# A minibinder against an Acidovorax thioesterase, mutation by mutation

The target was a thioesterase from Acidovorax.

Target sequence: MTTTSTILRFVAEASADSPGGRVAAGTVMKWIDEAAAVVAHQWAKSPCVAASFGKIRFAHPVVAGALVEVEARLAYTGTTSMNIFIEVRSGPQISEAYQEVTHCVAVFVSPDKHGTPRPVDTWTPETPGDMALAQLVRNQIEAGRPTH

Starting binder sequence: DFEVDVVLYLAMRSMEFFGLPFTPELRKELRKILEEFKEGKTTFEETIEKIRSLLKKFLKGVEYSWYALEMIIRILAENIQ

Computed backbone of the complex, before any changes:
């Protein structure tokens, strides 16, 4: 069975690039990329890179010392692409007190060293929840497409 | 309406994926281009061409594929538009 999702859990560390005790947006993007890359790699079984990230908007900041949860889920596949939904949550403890920090839609590909994407196996949604996620992500990607 | 350090991270990661150098000097000049766009001093198209020219300048003498360069530019464009 191939895993189509992952959850990364850790404590947000204080760092030099977070002098106010808040985690920098670039660090949160690194977490998003890492979680999505895990899902993409598990599916494609080869090195993957993001071809697209949707813009992130922060509903809440991440404070150093907070518990962080980064969940990535494969929503649907194209011929060479993996469309992944990522949610970032944080809270003061492990309990159900998590708040949404941000979410992101990403498109990952598995290119060779020349940048040519390789085909990936088709993901077939199995549950109504899988189908709903696929439709949500498809709608967001289509809504975000720039005109030419 | 984008975070400059997010776009700088994406540039670094995509270039590293293709084995391309991302130096502090490149980072500094890329930041300048992004700040100019964010201040409204350049159009989106002007900004993309400035980024393309910058990358070609720093990759002078480095072997890279056209597809890799275009993929890097595409991910950056998606995140500043």
């Amino acid at each position: 069975m191939t895993t189509t999702s992952t959850i990364l859990r850790f404590v947000a560390e204080a760092s030099a690039d977070s002098p106010g005790g808040r985690v920098a947006a670039g660090t949160v993007m690194k977490w998003i990329d890492e979680a999505a890359a895990v899902v993409a790699h598990q599916w494609a079984k080869s090195p993957c890179v993001a071809a697209s990230f949707g813009k992130i908007r922060f509903a809440h900041p991440v404070v150093a010392g907070a518990l962080v949860e980064v969940e990535a889920r494969l929503a649907y596949t194209g011929t060479t692409s993996m469309n992944i939904f990522i949610e970032v949550r944080s809270g003061p403890q492990i309990s159900e007190a998590y708040q949404e920090v941000t979410h992101c839609v990403a498109v990952f590909v598995s290119p060779d060293k020349h940048g040519t994407p390789r085909p990936v196996d088709t993901w077939t949604p199995e549950t109504p929840g899988d189908m709903a996620l696929a439709q949500l992500v498809r709608n967001q990607i289509e809504a975000g497409r720039p005109t030419h | 309406d984008f975070e400059v350090d997010v776009v700088l991270y994406l540039a670094m990661r995509s270039m590293e994926f293709f084995g391309l150098p991302f130096t502090p000097e490149l980072r500094k000049e890329l930041r300048k281009i992004l700040e100019e766009f964010k201040e409204g001093k350049t159009t989106f198209e002007e900004t993309i061409e400035k980024i393309r020219s910058l990358l070609k300048k720093f990759l002078k003498g480095v072997e890279y594929s056209w597809y890799a360069l275009e993929m890097i530019i595409r991910i950056l464009a998606e995140n500043i538009q």

Nothing here was measured: every structure and every effect on binding was predicted by computation.

## Round 1: Arg13→Phe

Arg13, in helix 1 of the binder, formed a salt bridge with the target's Asp33. The mutation evaluated was Arg13→Phe, and the result was predicted to be a far looser binder than the starting design.

The variant could not be placed reliably on the target. Phenylalanine has no charge to offer a carboxylate, so the loss of the salt bridge was the likely cause. The starting design remained the template, meaning the best design so far and the one on which the next mutation was made.

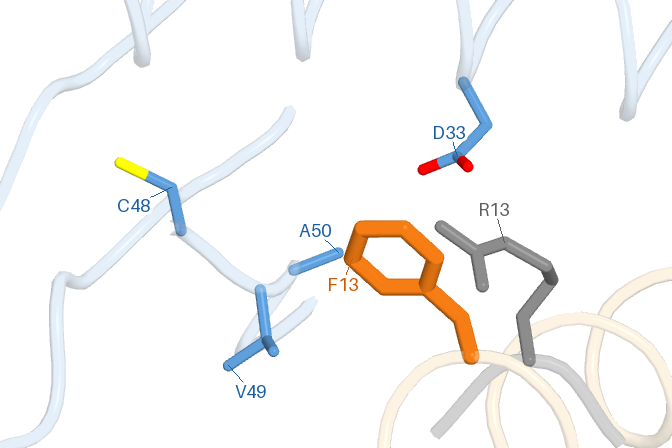
Arg13→Phe, with the old side chain in gray, the new one in orange, and target residues Asp33, Cys48, Val49 and Ala50 in blue. In every panel, a dashed line is a polar contact in that particular model; the text goes by what most predictions agree on, which may be fewer bonds.

## Round 2: Leu10→Tyr

The binder's Leu10, one turn earlier in helix 1, rested against the target's Phe53. After Leu10→Tyr, the binder showed a large loss in predicted affinity relative to the template.

No trustworthy model of the complex emerged. Tyrosine is bulkier and more rigid than leucine, and its ring may have been too much for the space available. Leu10 was kept.

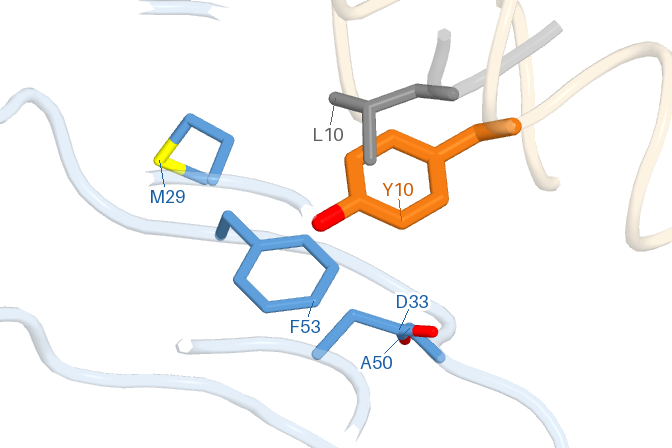
Leu10→Tyr beside target residues Met29, Asp33, Ala50 and Phe53.

## Round 3: Phe17→Ser

Phe17, further along binder helix 1, lay against the target's Pro47, Cys48, Val49 and Pro111. With Phe17→Ser, binding was expected to decrease sharply relative to the template.

The binder's position became uncertain. A small, polar serine presumably could not cover the largely nonpolar patch that the ring had occupied. The template was unchanged.

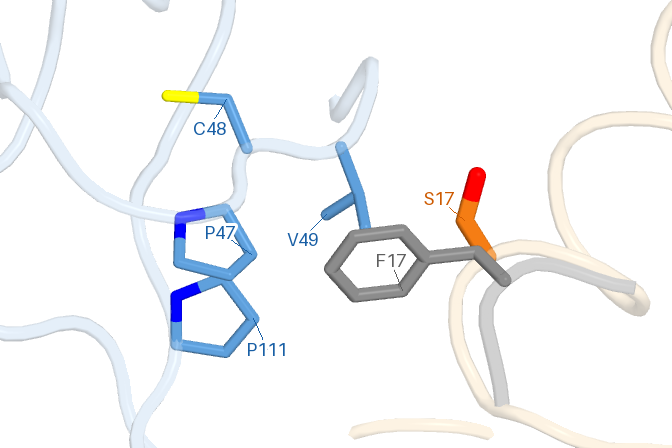
Phe17→Ser with target residues Pro47, Cys48, Val49 and Pro111.

## Round 4: Met71→Ser

Met71, in binder helix 4, only grazed the target's Val109, Gly115 and Pro117. When Met71→Ser was compared with the template, the computed outcome was negative for binding.

There was no dependable bound arrangement to inspect. Even a lightly engaged methionine may have supplied useful nonpolar surface, which serine lacks. The mutation was dropped.

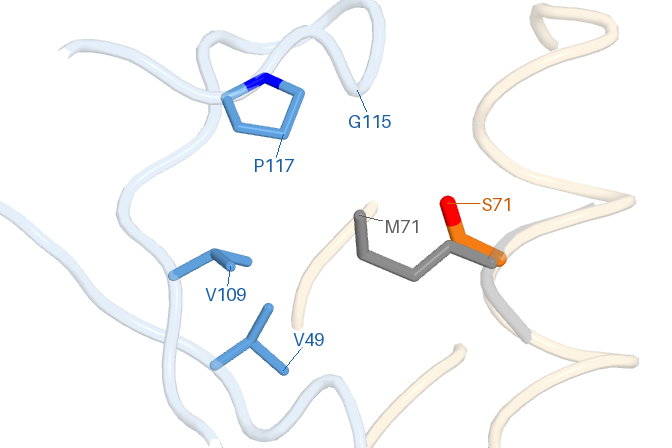
Met71→Ser, laid onto the template's pose, near target residues Val49, Val109, Gly115 and Pro117.

## Round 5: Ser65→Lys

Ser65, in a binder loop, made marginal contact with the target's Lys113 and His114. Ser65→Lys was predicted to be unfavorable for binding.

How this variant sat on the target was unresolved. A positive charge near target Lys113 could have been repelled, or serine may have helped shape the loop leading into helix 4. Serine stayed.

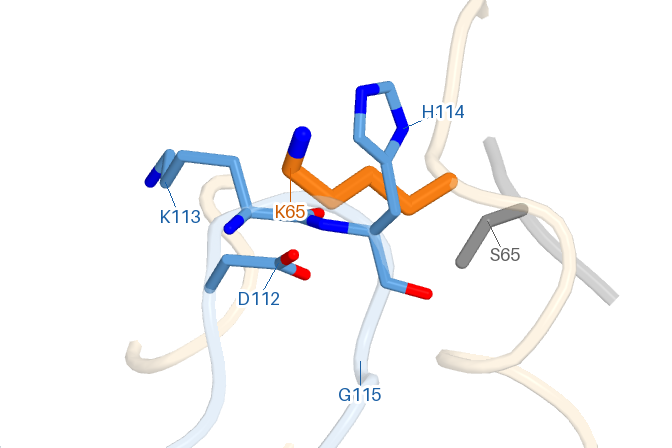
Ser65→Lys, superposed on the template's pose, with target residues Asp112, Lys113, His114 and Gly115.

## Round 6: Ser14→Leu

Ser14, in binder helix 1, had no consistent contact with the target. Here Ser14→Leu was evaluated, and the variant was modelled as a far tighter binder than the template.

Leu14 packed against the target's Val49, and elsewhere the binder's Phe2 gained contacts with target Ala25, Ile56 and Phe58. Leucine probably filled a nonpolar gap, and its preference for helices may also have steadied helix 1. This variant became the template.

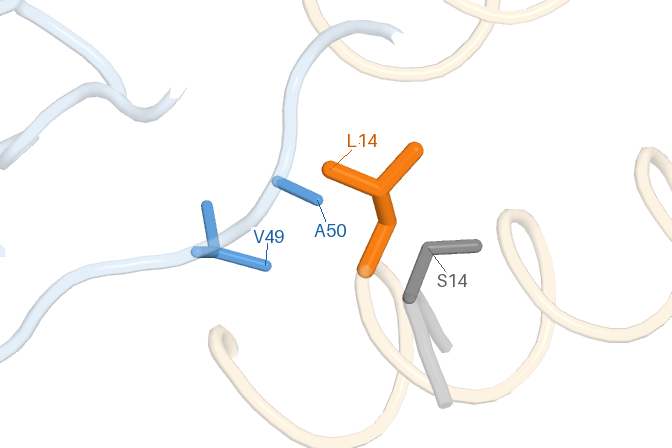
Ser14→Leu next to target residues Val49 and Ala50.

## Round 7: Phe2→Val

Phe2, in the binder's N-terminal loop, now lay against the target's Ala25, Met29, Ile56 and Phe58. After Phe2→Val, computed affinity fell below that of the template.

Val2 merely brushed target Ile56, and a hydrogen bond from binder Ser65 to the backbone of target His114 was lost. Valine was probably too short to span the same hydrophobic surface. Phe2 was retained.

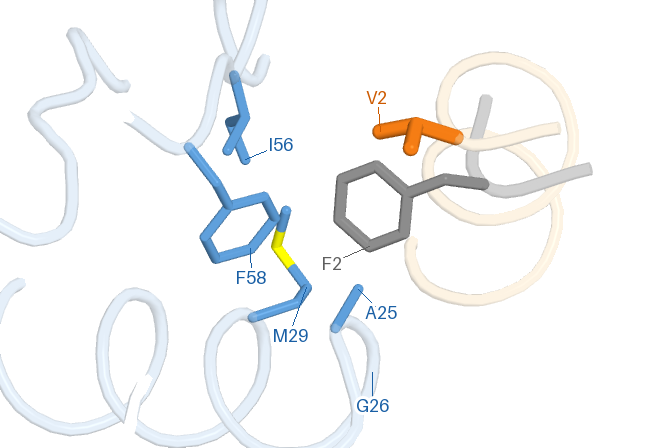
Phe2→Val with target residues Ala25, Gly26, Met29, Ile56 and Phe58.

## Round 8: Phe18→Tyr

Phe18, in binder helix 1, leaned on a target loop at Pro111, Lys113 and Gly115. Once Phe18→Tyr was introduced, binding was expected to drop far below the template's.

Tyr18 kept only the contact with target Gly115, and binder Phe2 lost its packing against target Ala25, Ile56 and Phe58. The added hydroxyl may have been hard to accommodate against the loop, shifting the helix enough to affect its far end. The mutation was not carried forward.

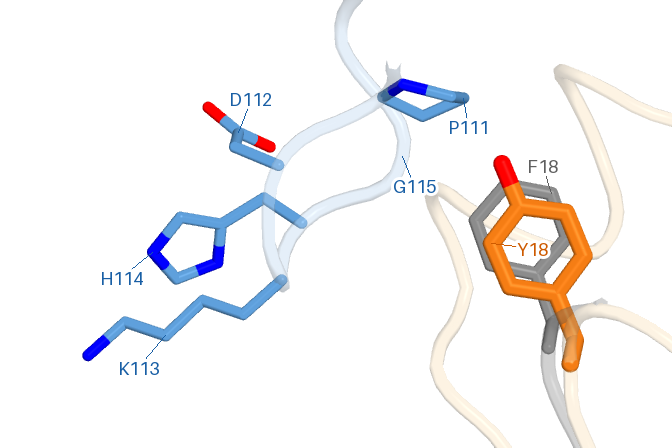
Phe18→Tyr beside target residues Pro111 through Gly115.

## Round 9: Leu14→Gln

The binder's Leu14 sat against Val49, on a strand of the target. Computed against the template, Leu14→Gln came out strongly negative for binding.

Gln14 still touched Val49 and added a hydrogen bond to the backbone of target Ala50, but binder Phe2 came away from target Ala25, Ile56 and Phe58. With both serine and glutamine ranked well below leucine, the position appeared to need nonpolar character more than a hydrogen bond. Leu14 stayed.

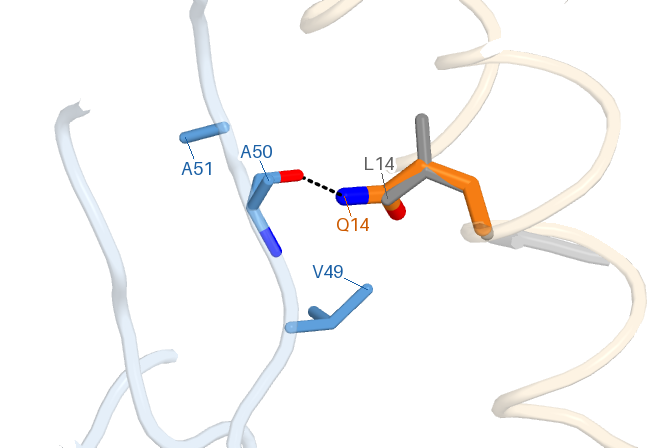
Leu14→Gln with target residues Val49, Ala50 and Ala51.

## Round 10: Val6→Trp

Val6, early in binder helix 1, contacted the target's Met29 and Phe53. Val6→Trp was predicted to be highly unfavorable for binding.

Trp6 kept those partners, reached target Ile56 and formed a hydrogen bond to the backbone of target Gly54, while binder Leu10 picked up target Ala51. These gains did not explain the result, though the large indole may have fitted only with strain. The template kept Val6.

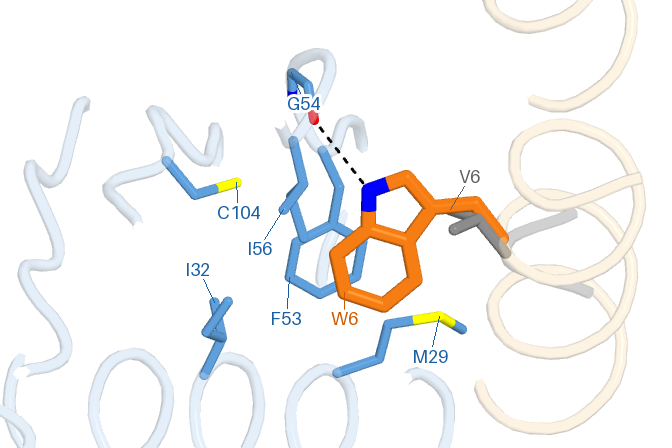
Val6→Trp among target residues Met29, Ile32, Phe53, Gly54, Ile56 and Cys104.

## Round 11: Leu10→Phe

In the current template, binder Leu10 rested on the target's Ala50. Evaluating Leu10→Phe gave a binder predicted to hold the target far more loosely than the template did.

Phe10 contacted target Met29 and Phe53 instead, and binder Phe2 no longer engaged target Ala25, Ile56 and Phe58. Together with the tyrosine of round 2, this suggested that an aromatic ring here disturbed the seating of helix 1, with or without a hydroxyl. Leucine was again retained.

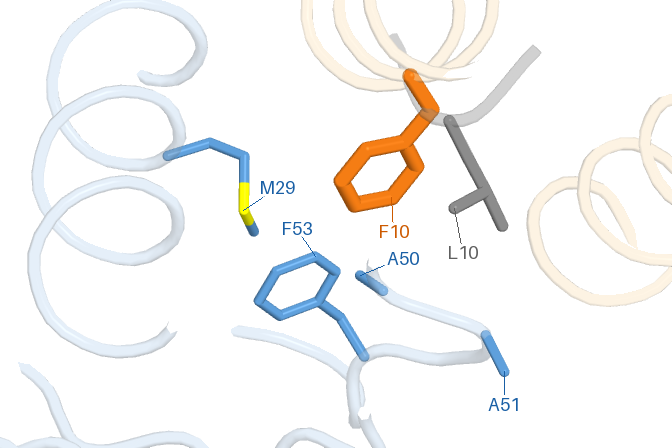
Leu10→Phe with target residues Met29, Ala50, Ala51 and Phe53.

## Round 12: Met71→Phe

Binder Met71 by now packed against the target's Pro111 and Gly115. After Met71→Phe, the binder showed a gain in predicted affinity over the template.

Phe71 had the same partners, and binder Ser65 lost its hydrogen bond to the backbone of target His114, so the contacts alone did not account for the gain. A flat, rigid ring may have covered the proline and glycine better than a flexible methionine. The variant, carrying Ser14→Leu/Met71→Phe, became the template.

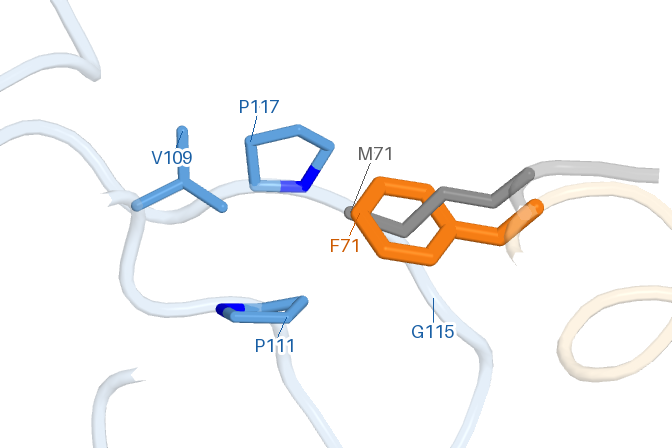
Met71→Phe near target residues Val109, Pro111, Gly115 and Pro117.

## Round 13: Phe71→Asp

The ring of binder Phe71 lay on the target's Pro111 and Gly115. For the Phe71→Asp variant, binding was expected to decrease greatly relative to the template.

The complex could not be modelled with confidence. Aspartate would have brought a charge to a nonpolar surface, and the result agreed with round 4 in suggesting that short, polar side chains did not suit this position. Phe71 was kept.

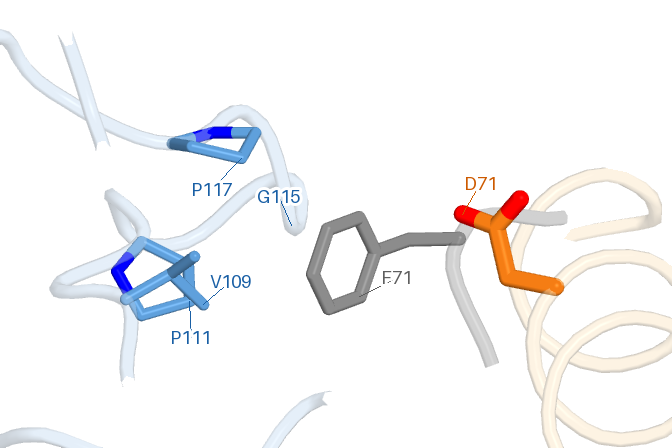
Phe71→Asp with target residues Val109, Pro111, Gly115 and Pro117.

## Round 14: Ile75→Met

Ile75, in binder helix 4, touched Ala51 on a target strand. Set against the template, Ile75→Met had a negative computed effect on binding.

Met75 still touched Ala51, and binder Leu10 gained a contact with that residue too, so the contacts gave no clear reason. Methionine has more rotational freedom to lose than isoleucine, which may have been the cost. The template was unchanged.

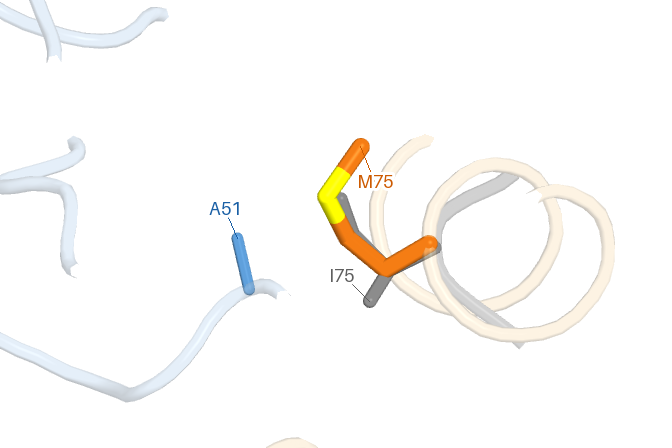
Ile75→Met beside target residue Ala51.

## Round 15: Tyr67→Gln

Tyr67, near the start of binder helix 4, lay against the target's His114. Tyr67→Gln was predicted to be favorable for binding.

Gln67 kept that contact. In addition, binder Ser65 formed a hydrogen bond to His114 and binder Ala68 packed against it. The slimmer side chain plausibly let its neighbors settle around the histidine. This mutation was carried into the template.

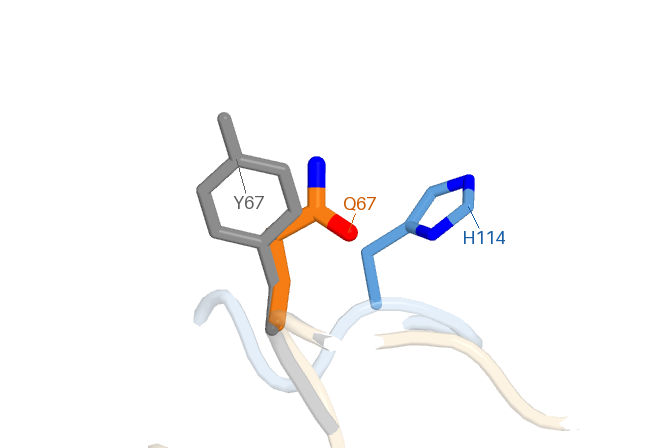
Tyr67→Gln next to target residue His114.

## Round 16: Gln81→Asn

Gln81, the binder's C-terminal residue, only skimmed the target's Pro146. When Gln81→Asn was evaluated, the variant was modelled as about as tight a binder as the template.

Asn81 made the same faint contact. Shortening an amide side chain at the edge of the interface probably altered little that mattered. Gln81 remained.

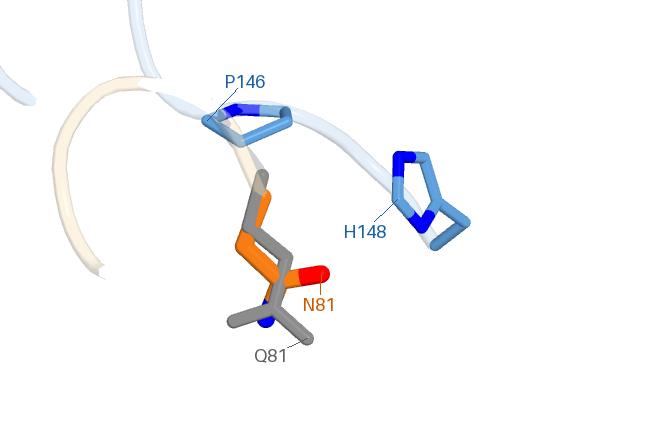
Gln81→Asn with target residues Pro146 and His148.

## Round 17: Val6→Ile

Binder Val6 still sat against the target's Met29 and Phe53. After Val6→Ile, predicted affinity was roughly on a par with the template's.

Ile6 made only light contact with target Met29, Phe53 and Gly54. The site seemed to tolerate an extra carbon without benefiting from it, whereas tryptophan had probably been too large a step. Val6 was kept.

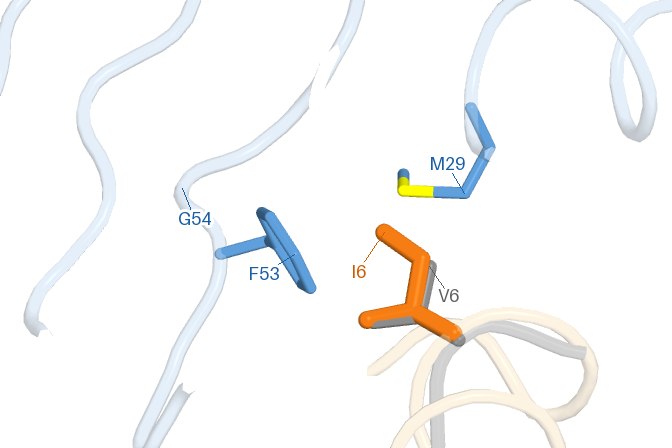
Val6→Ile near target residues Met29, Phe53 and Gly54.

## The final design

The best design of the series was the template from round 15, carrying Ser14→Leu/Tyr67→Gln/Met71→Phe. It ranked far above the starting design in predicted binding, and its interface was modelled with confidence.

Final binder sequence: DFEVDVVLYLAMRLMEFFGLPFTPELRKELRKILEEFKEGKTTFEETIEKIRSLLKKFLKGVEYSWQALEFIIRILAENIQ

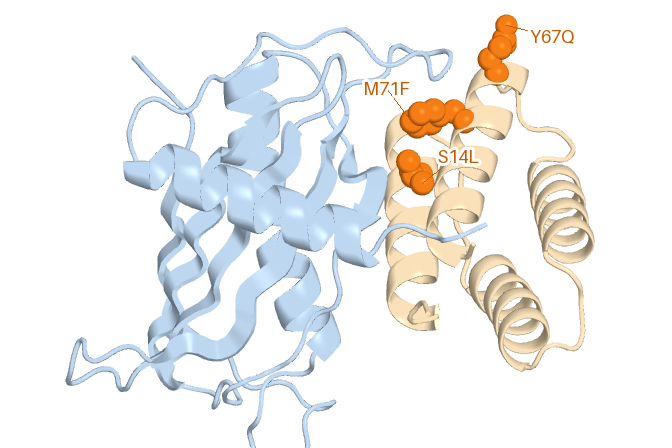
The whole final complex, with the target in pale blue, the binder in pale orange and the side chains that differ from the start as orange spheres.

## What this target wants from a binder

The predictions favored a mostly hydrophobic face on binder helix 1, with a polar anchor at target Asp33. Binder Arg13 formed the salt bridge there, and binder Tyr9, which was never varied, added a hydrogen bond. Around this anchor, the preferred binder residues were valine or isoleucine at position 6, leucine at 10 and 14, and phenylalanine at 17 and 18. Together they covered target Met29, the stretch from Pro47 to Phe53 and the loop around Pro111. Phenylalanine also outranked valine at binder position 2, although it was not among the final design's main contacts.

On helix 4 and the loop before it, the predictions favored phenylalanine at 71 against target Pro111 and Gly115, isoleucine at 75 against target Ala51, and the binder's Ser65, Gln67 and Ala68 gathered around target His114. Binder Asn79, also never varied, formed a hydrogen bond to the backbone of target Ala51, while position 81 accepted either amide.

The changes to avoid, by these predictions, were removal of the salt bridge, aromatic bulk at binder positions 6 and 10, polar groups at 14, 17, 18 and 71, and lysine at 65. Extra contacts or hydrogen bonds did not by themselves mean tighter predicted binding, and matching each side chain's size and polarity to its patch of the target appeared to matter more.